Mutations in a minibinder against prefoldin subunit beta

The binder covers a pair of strands on archaeal prefoldin subunit beta, the turn between them and parts of the neighboring helices. It is a 93-residue minibinder. All structures and effects on binding described here are computed, not measured, and may be mistaken.

Target sequence: MNKETEKKIQQLQLLEQNLSNIIMQKQTFQMHLMENENALKELEKTNKNAYKIIGTIMISSAKEDLKKELKEQKEILDLRIKNLEKQEKNFKEKAEEIQKEVMKEIK

Starting binder: SLGLSPVNSRLLAALLADDDGDDDDDLKSFEQVSGGNGDVIVTADGIEDLIKVAKALYKLAKKAKSPVTKKRYANAAEAVLKAVNAERKAENQ

This is the structural model for those sequences.
Amino acid sequence: MNKETEKKIQQLQLLEQNLSNIIMQKQTFQMHLMENENALKELEKTNKNAYKIIGTIMISSAKEDLKKELKEQKEILDLRIKNLEKQEKNFKEKAEEIQKEVMKEIK
Amino acid sequence: SLGLSPVNSRLLAALLADDDGDDDDDLKSFEQVSGGNGDVIVTADGIEDLIKVAKALYKLAKKAKSPVTKKRYANAAEAVLKAVNAERKAENQ
């Protein structure tokens, strides 16, 4: 195996590391999105008083104001996930291209 | 460390020892978490409900993996216990 092929294999390993990090970040934002959606559902159903807690301070909050905040955060989370999906696609395409080159060189 | 005041730490420990259930899923009043900005949203009616919320927030703080998330839930439990103490004082007036 020549040095050029070894460099490509090393590059593949780096791309796989980057993909793993992107996937982990995406999973984190997907979990926050699910939590956000569950909160919206609960606020729609509940007759209980709603409170927002900031640090160690609890503030009575109108349910409609909280719903608006959660919807705005949902939009941000959707955008962050979409951007990570674009990055994931780009790294996958690069890795696939390099993998094809390596396979040609060892055959 | 979760950062609760000494009084609230002892109160919460007593409340948890009495409960001892590891699956009290009346957690609907606190399953609402922030959309990633560090805010916690809870729903509750009255002191009894607030106590359930505080217990649930404390359990979440113990289970959380991230130090930031642990502190967020512990601080939220502290805030709820402060409200419980204030409500008890108002009722006794």

In the starting model, the binder's second strand pairs with the target strand running from N49 to I53, while its fourth helix lies across the target's turn at G55 and T56. Mutations are always in the binder. Each variant is built on and compared with the reference, the best design up to that point.

Q32->N + L50->K + A83->G performs on a par with the starting design in silico, so the reference is unchanged. Binder N32 settles against target A39, and binder K50 lies against target Y51. Binder G83 gives up the alanine's faint contact with target M58, which binder V80 now meets. These small exchanges bring no net predicted gain.

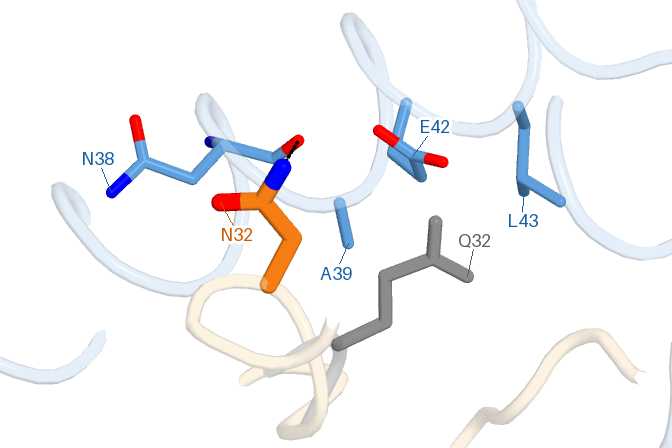
Q32->N near target A39 and E42, with the old side chain in gray, the new one in orange and target residues in blue. Only one of the repeated predictions is pictured each time, with dashes for its possible hydrogen bonds; the description keeps to bonds found in a majority of the models.

G35->L + N37->P outperforms the reference in silico and replaces it. Both original residues only brush target Q73. Leucine gives the binder's first strand a side chain that rests on target E35, while proline, in the following loop, sits against target Q73. Both also restrict the backbone, which may steady this segment. The gain comes despite the loss of the salt bridge between binder D39 and target K52.

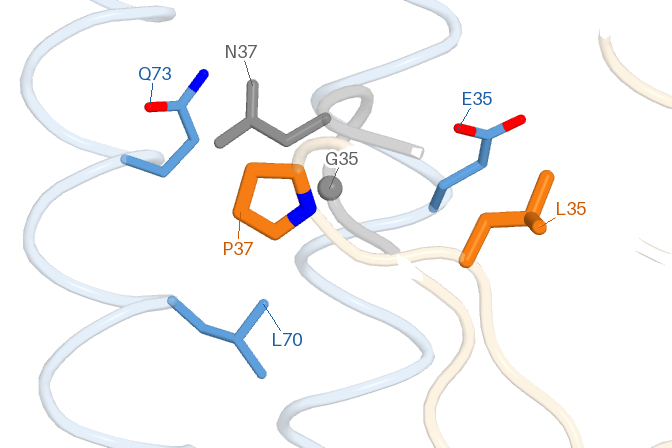
G35->L + N37->P with target E35, L70 and Q73, the old binder superimposed on the new pose.

V42->W + N75->Q + V80->L underperforms by a wide margin in silico and is discarded. No reliable binding arrangement emerges. In the reference, binder V42 hydrogen-bonds to the backbone of target Y51 and touches target I53, binder N75 covers the turn, and binder V80 grazes target I53 and M58. Enlarging all three may crowd the strand and helix that meet the target together.

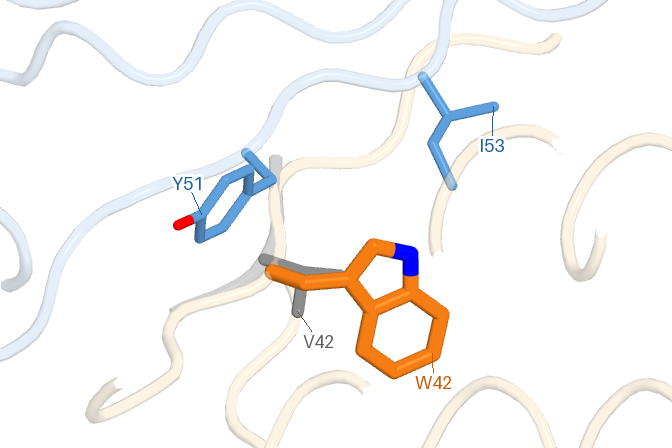
V42->W beside target Y51 and I53.

Q32->L + V40->M + A44->K falls far short of the reference in silico and is dropped. Its placement on the target is too uncertain to interpret. Binder Q32 is peripheral in the reference, but V40 and A44 form backbone hydrogen bonds with target I53 and N49. Long, flexible replacements may disturb that pairing, and the lysine adds positive charge near target K48.

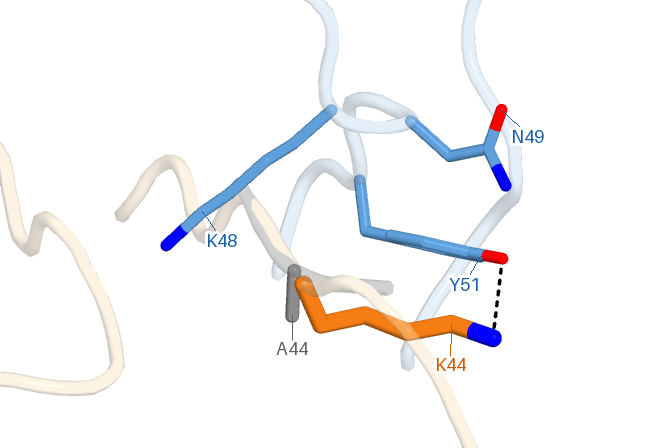
A44->K near target K48, N49 and Y51.

L35->M + N75->Y + A76->N underperforms in silico, leaving the reference in place. Binder M35 loses the leucine's contact with target E35, and binder Y75, despite its size, only skims target G55 and T56. Binder N76 still meets target I53, but sets a polar amide against a hydrocarbon side chain. New hydrophobic contacts with target L43, I53 and M58 apparently do not compensate.

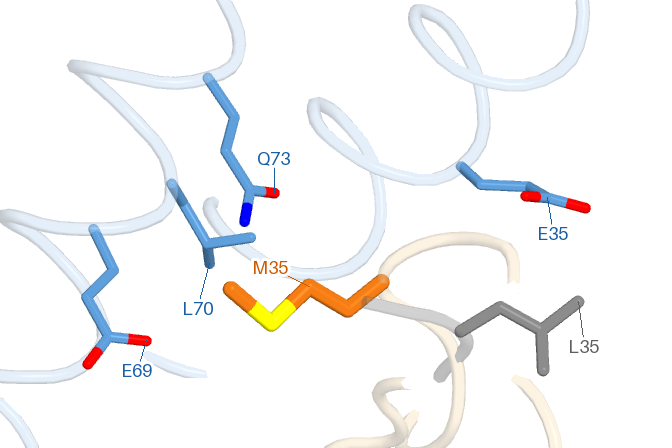
L35->M with target E35, L70 and Q73.

With T43->S + D45->E + E78->A, the design underperforms sharply in silico, and the reference stands. Binder T43 hydrogen-bonds to target E42 and fits against target T46 and A50. Serine, lacking the methyl group, keeps only glancing contacts. Binder A78 no longer reaches target T56, whereas binder E45 preserves the aspartate's interactions with target K48 and N49. The two shortened side chains are therefore the likelier causes.

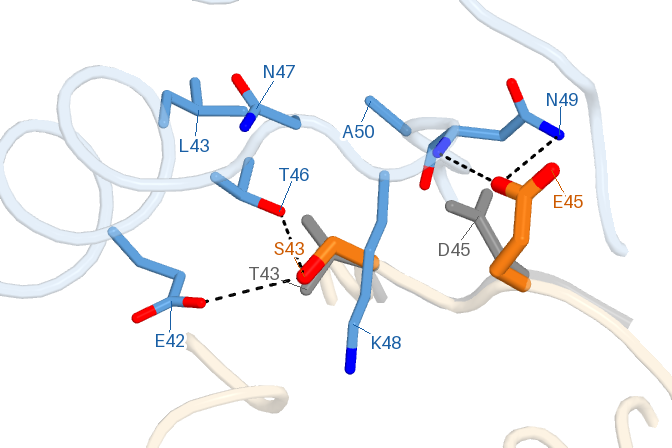
T43->S + D45->E among target E42, T46, K48, N49 and A50.

T43->G + A44->Y + L50->M heavily underperforms in silico and is set aside. The model finds no dependable way to dock it. Glycine removes the threonine's side chain and tends to destabilize strands, while tyrosine puts a large ring where binder A44 pairs with target N49. Either could unsettle this end of the strand. Binder L50 has little target contact to lose.

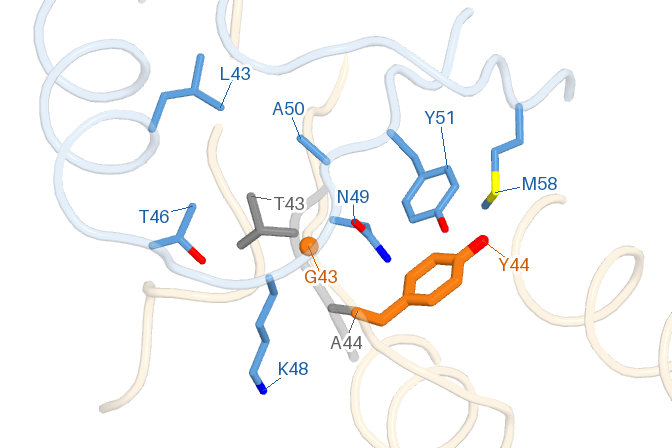
T43->G + A44->Y near target T46, N49, A50 and Y51.

V42->E + E78->L also underperforms the reference greatly in silico and is not kept. Binder E42 retains the backbone bond to target Y51, but places a carboxylate against hydrophobic target I53, probably at the cost of shedding water. Binder L78 loses contact with target T56. Further away, binder S34 and L35 disengage from target A39 and E35.

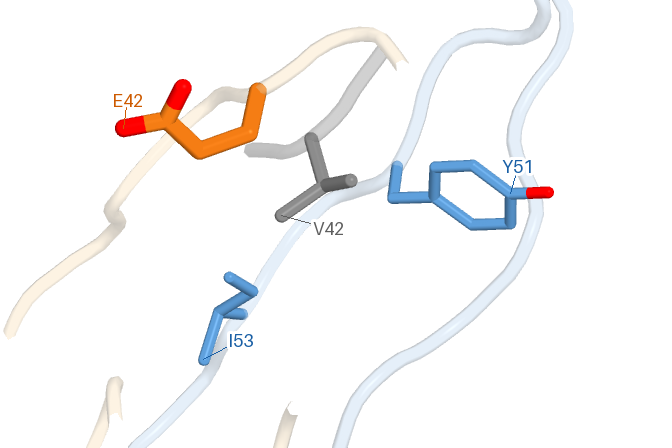
V42->E next to target Y51 and I53.

S34->Q + L35->K + G36->V outperforms in silico and becomes the reference. Binder Q34 keeps the serine's contact with target A39 and extends to target E42. Binder K35 lies along target E35, as leucine does, and adds a salt bridge. Binder V36 supplies a hydrophobic surface for target L70, which glycine hardly reaches. Binder P37 moves from target Q73 to H32, and binder D39 regains its salt bridge with target K52. The first strand appears better matched to the target's helices, though no single mutation can be credited.

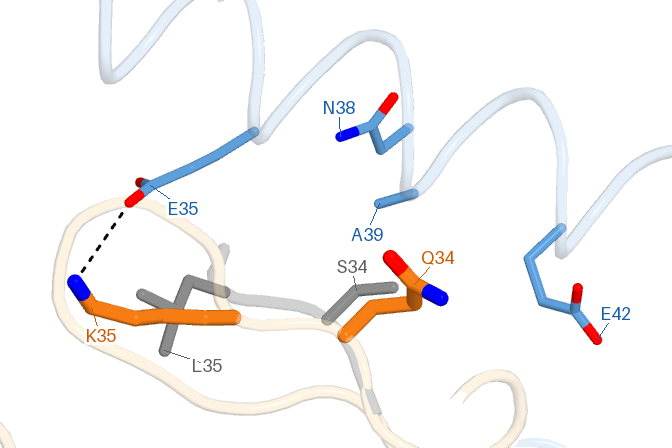
S34->Q + L35->K facing target E35, A39 and E42.

E31->H + V42->F underperforms the new reference in silico and is not adopted. Locally, both changes look useful. Binder H31 removes an acid from beside target E42 and contacts target N38 and E42, while binder F42 keeps the valine's interactions and reaches target M58. However, binder Q34 loses target A39 and E42, and the salt bridge from binder K35 breaks. Those losses may outweigh the additions.

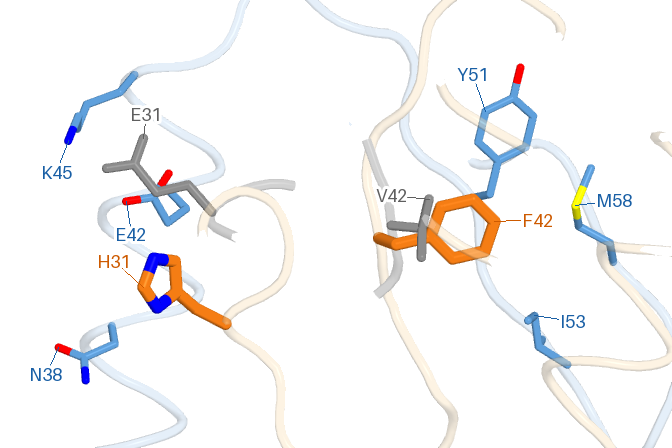
V42->F + E31->H with target N38, E42, Y51, I53 and M58.

For E31->H + Q32->E + I41->W, the result is underperformance in silico, and the reference is retained. The binder shifts on the target. Binder I41 fits against target L66 and L70, whereas tryptophan leaves L70 and spreads across target Y51, K52, S61, D65 and L66, suggesting that the ring is too large for the original site. Binder H31 and E32 contribute almost no contact. Binder Q34 again disengages, and K35 loses its salt bridge.

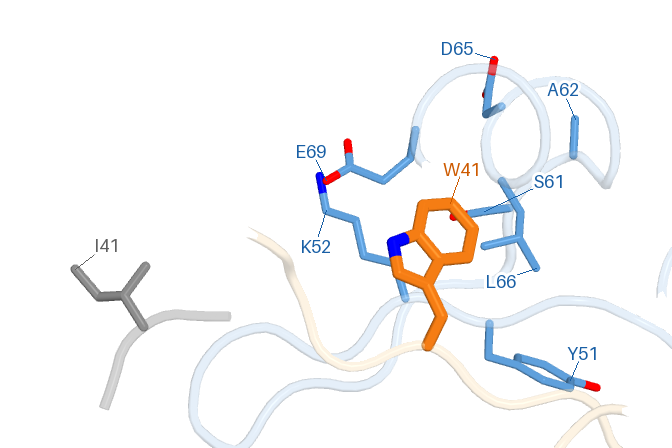
I41->W among target Y51, K52, S61, D65 and L66, the old binder superimposed on the new pose.

S29->A + E31->Q + D39->I outperforms the reference in silico and is carried forward. Binder Q31 replaces an acid near target E42 with a neutral amide of similar size that rests against it, presumably relieving repulsion. Binder I39 gives up the salt bridge with target K52 but stays against that side chain and adds hydrophobic contact with target I54. Isoleucine also suits a strand better than aspartate does. Binder position 29 has no stable target contact before or after.

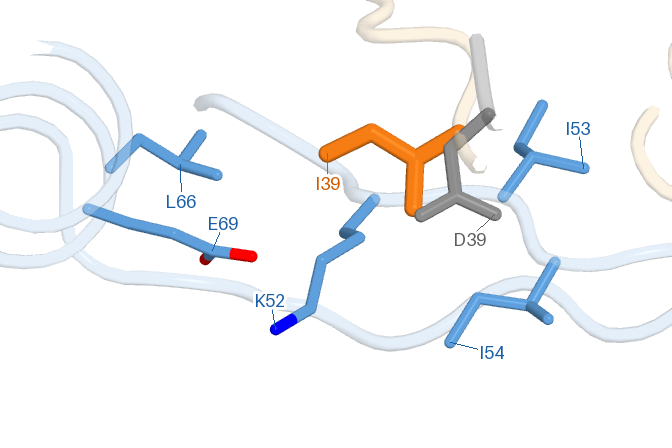
D39->I beside target K52 and I54.

A44->G + D49->E + A76->V underperforms severely in silico and is rejected. The local interactions survive: binder G44 still bonds to target N49, binder E49 keeps the salt bridge with target K48, and binder V76 meets target I53. Elsewhere, binder K35 loses its salt bridge, I39 leaves target I54 and V42 loses side-chain contact with target Y51. A more flexible strand or a bulkier helix face could be responsible, but the contacts do not establish which.

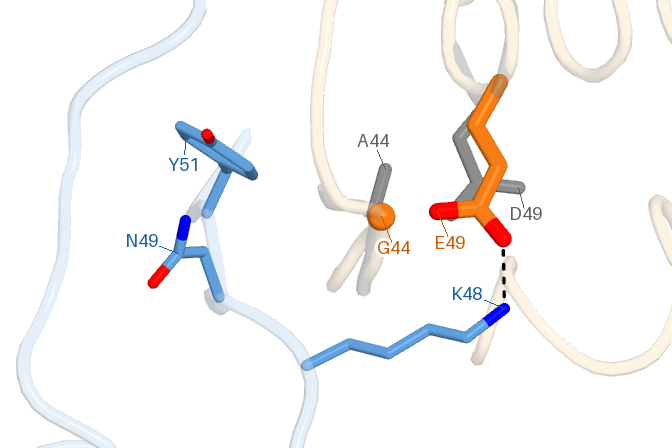
A44->G + D49->E near target K48, N49 and Y51.

Q31->F + P37->V substantially underperforms in silico, so the reference holds. The binder changes position, and neither new side chain finds a lasting partner, whereas binder Q31 and P37 contact target E42 and H32. Binder Q34 and K35 also lose their hold on target A39 and E42 and the salt bridge to E35, respectively. The same losses accompany both histidine variants at position 31, which suggests that a ring there unsettles the first strand. Removing the proline may also loosen the loop.

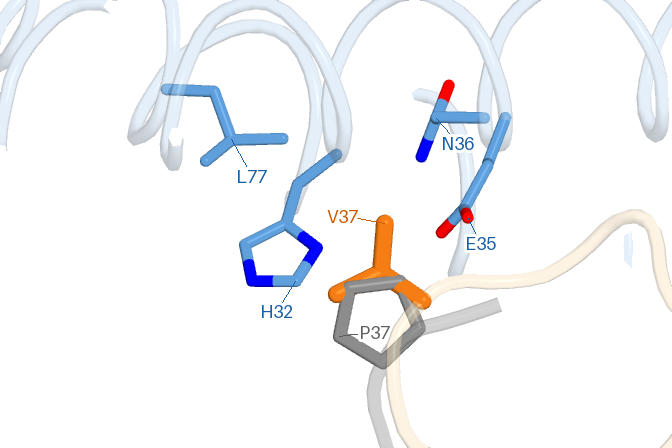
P37->V near target H32, E35 and N36.

I39->E + V40->Y + N75->T underperforms by a large margin in silico and is not retained. Binder E39 still touches target K52 and I54, but brings charge to the isoleucine without forming a salt bridge with the lysine. Binder Y40 keeps its backbone bond and adds side-chain contact with target I53, and binder T75 still covers the turn. Binder V36 loses target L70. These modest changes do not fully explain so large a drop.

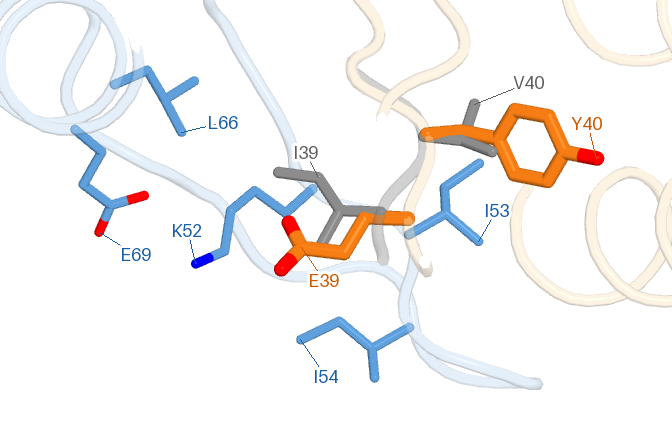
I39->E + V40->Y with target K52, I53 and I54.

V40->L + A44->T + A83->N underperforms in silico and does not displace the reference. Binder L40 and T44 keep the backbone bonds to target I53 and N49. The threonine gains contact with target Y51 as binder V42 loses its side-chain contact there, so it may simply compete for the same ring. Binder N83 reaches target M58, a hydrophobic partner with little to offer an amide.

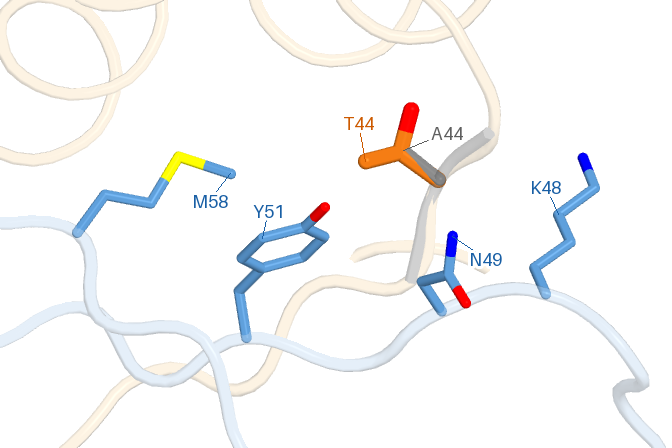
A44->T near target N49, Y51 and M58.

The best design overall is the reference established by S29->A + E31->Q + D39->I. Relative to the start, it carries S29->A + E31->Q + S34->Q + G35->K + G36->V + N37->P + D39->I. It far outperforms the starting design in silico, and its interface is predicted with confidence.

Final binder: SLGLSPVNSRLLAALLADDDGDDDDDLKAFQQVQKVPGIVIVTADGIEDLIKVAKALYKLAKKAKSPVTKKRYANAAEAVLKAVNAERKAENQ

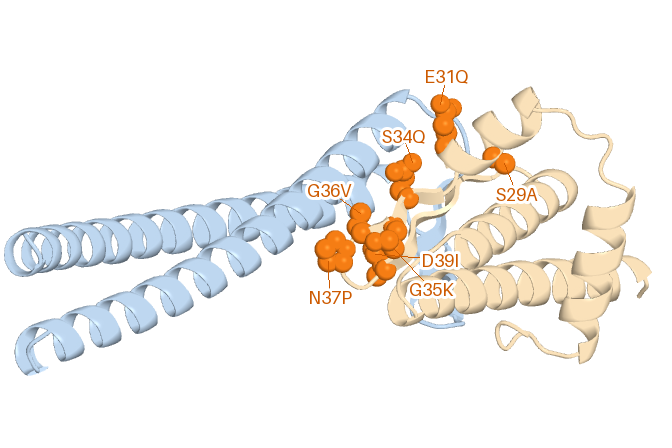
The final complex, with the target in pale blue, the binder in pale orange and side chains that differ from the start as orange spheres.

For this target, the predictions favor a paired strand with compact side chains. Binder V40, V42 and A44 bond to the backbone of target I53, Y51 and N49, while binder I41 covers target L66 and L70 and binder T43 fits against target T46 and A50. Beyond the strand, acidic binder D45 and D49 engage target N49 and K48, and binder N75, A76 and A79 cover target I53 and the turn. Every variant altering positions 40 to 44, 75 or 76 underperforms in silico, although always with accompanying mutations.

The predicted gains lie mainly in and around the first strand. The models favor neutral amides at binder positions 31 and 34 near target E42, a positive charge at 35 for target E35, proline at 37 by target H32, and branched hydrophobic residues at 36 and 39 for target L70 and I54. They disfavor aromatic rings at 31, bulky residues or glycine at 40 to 44, charge against the target's isoleucines, and extra contacts gained at the expense of existing ones.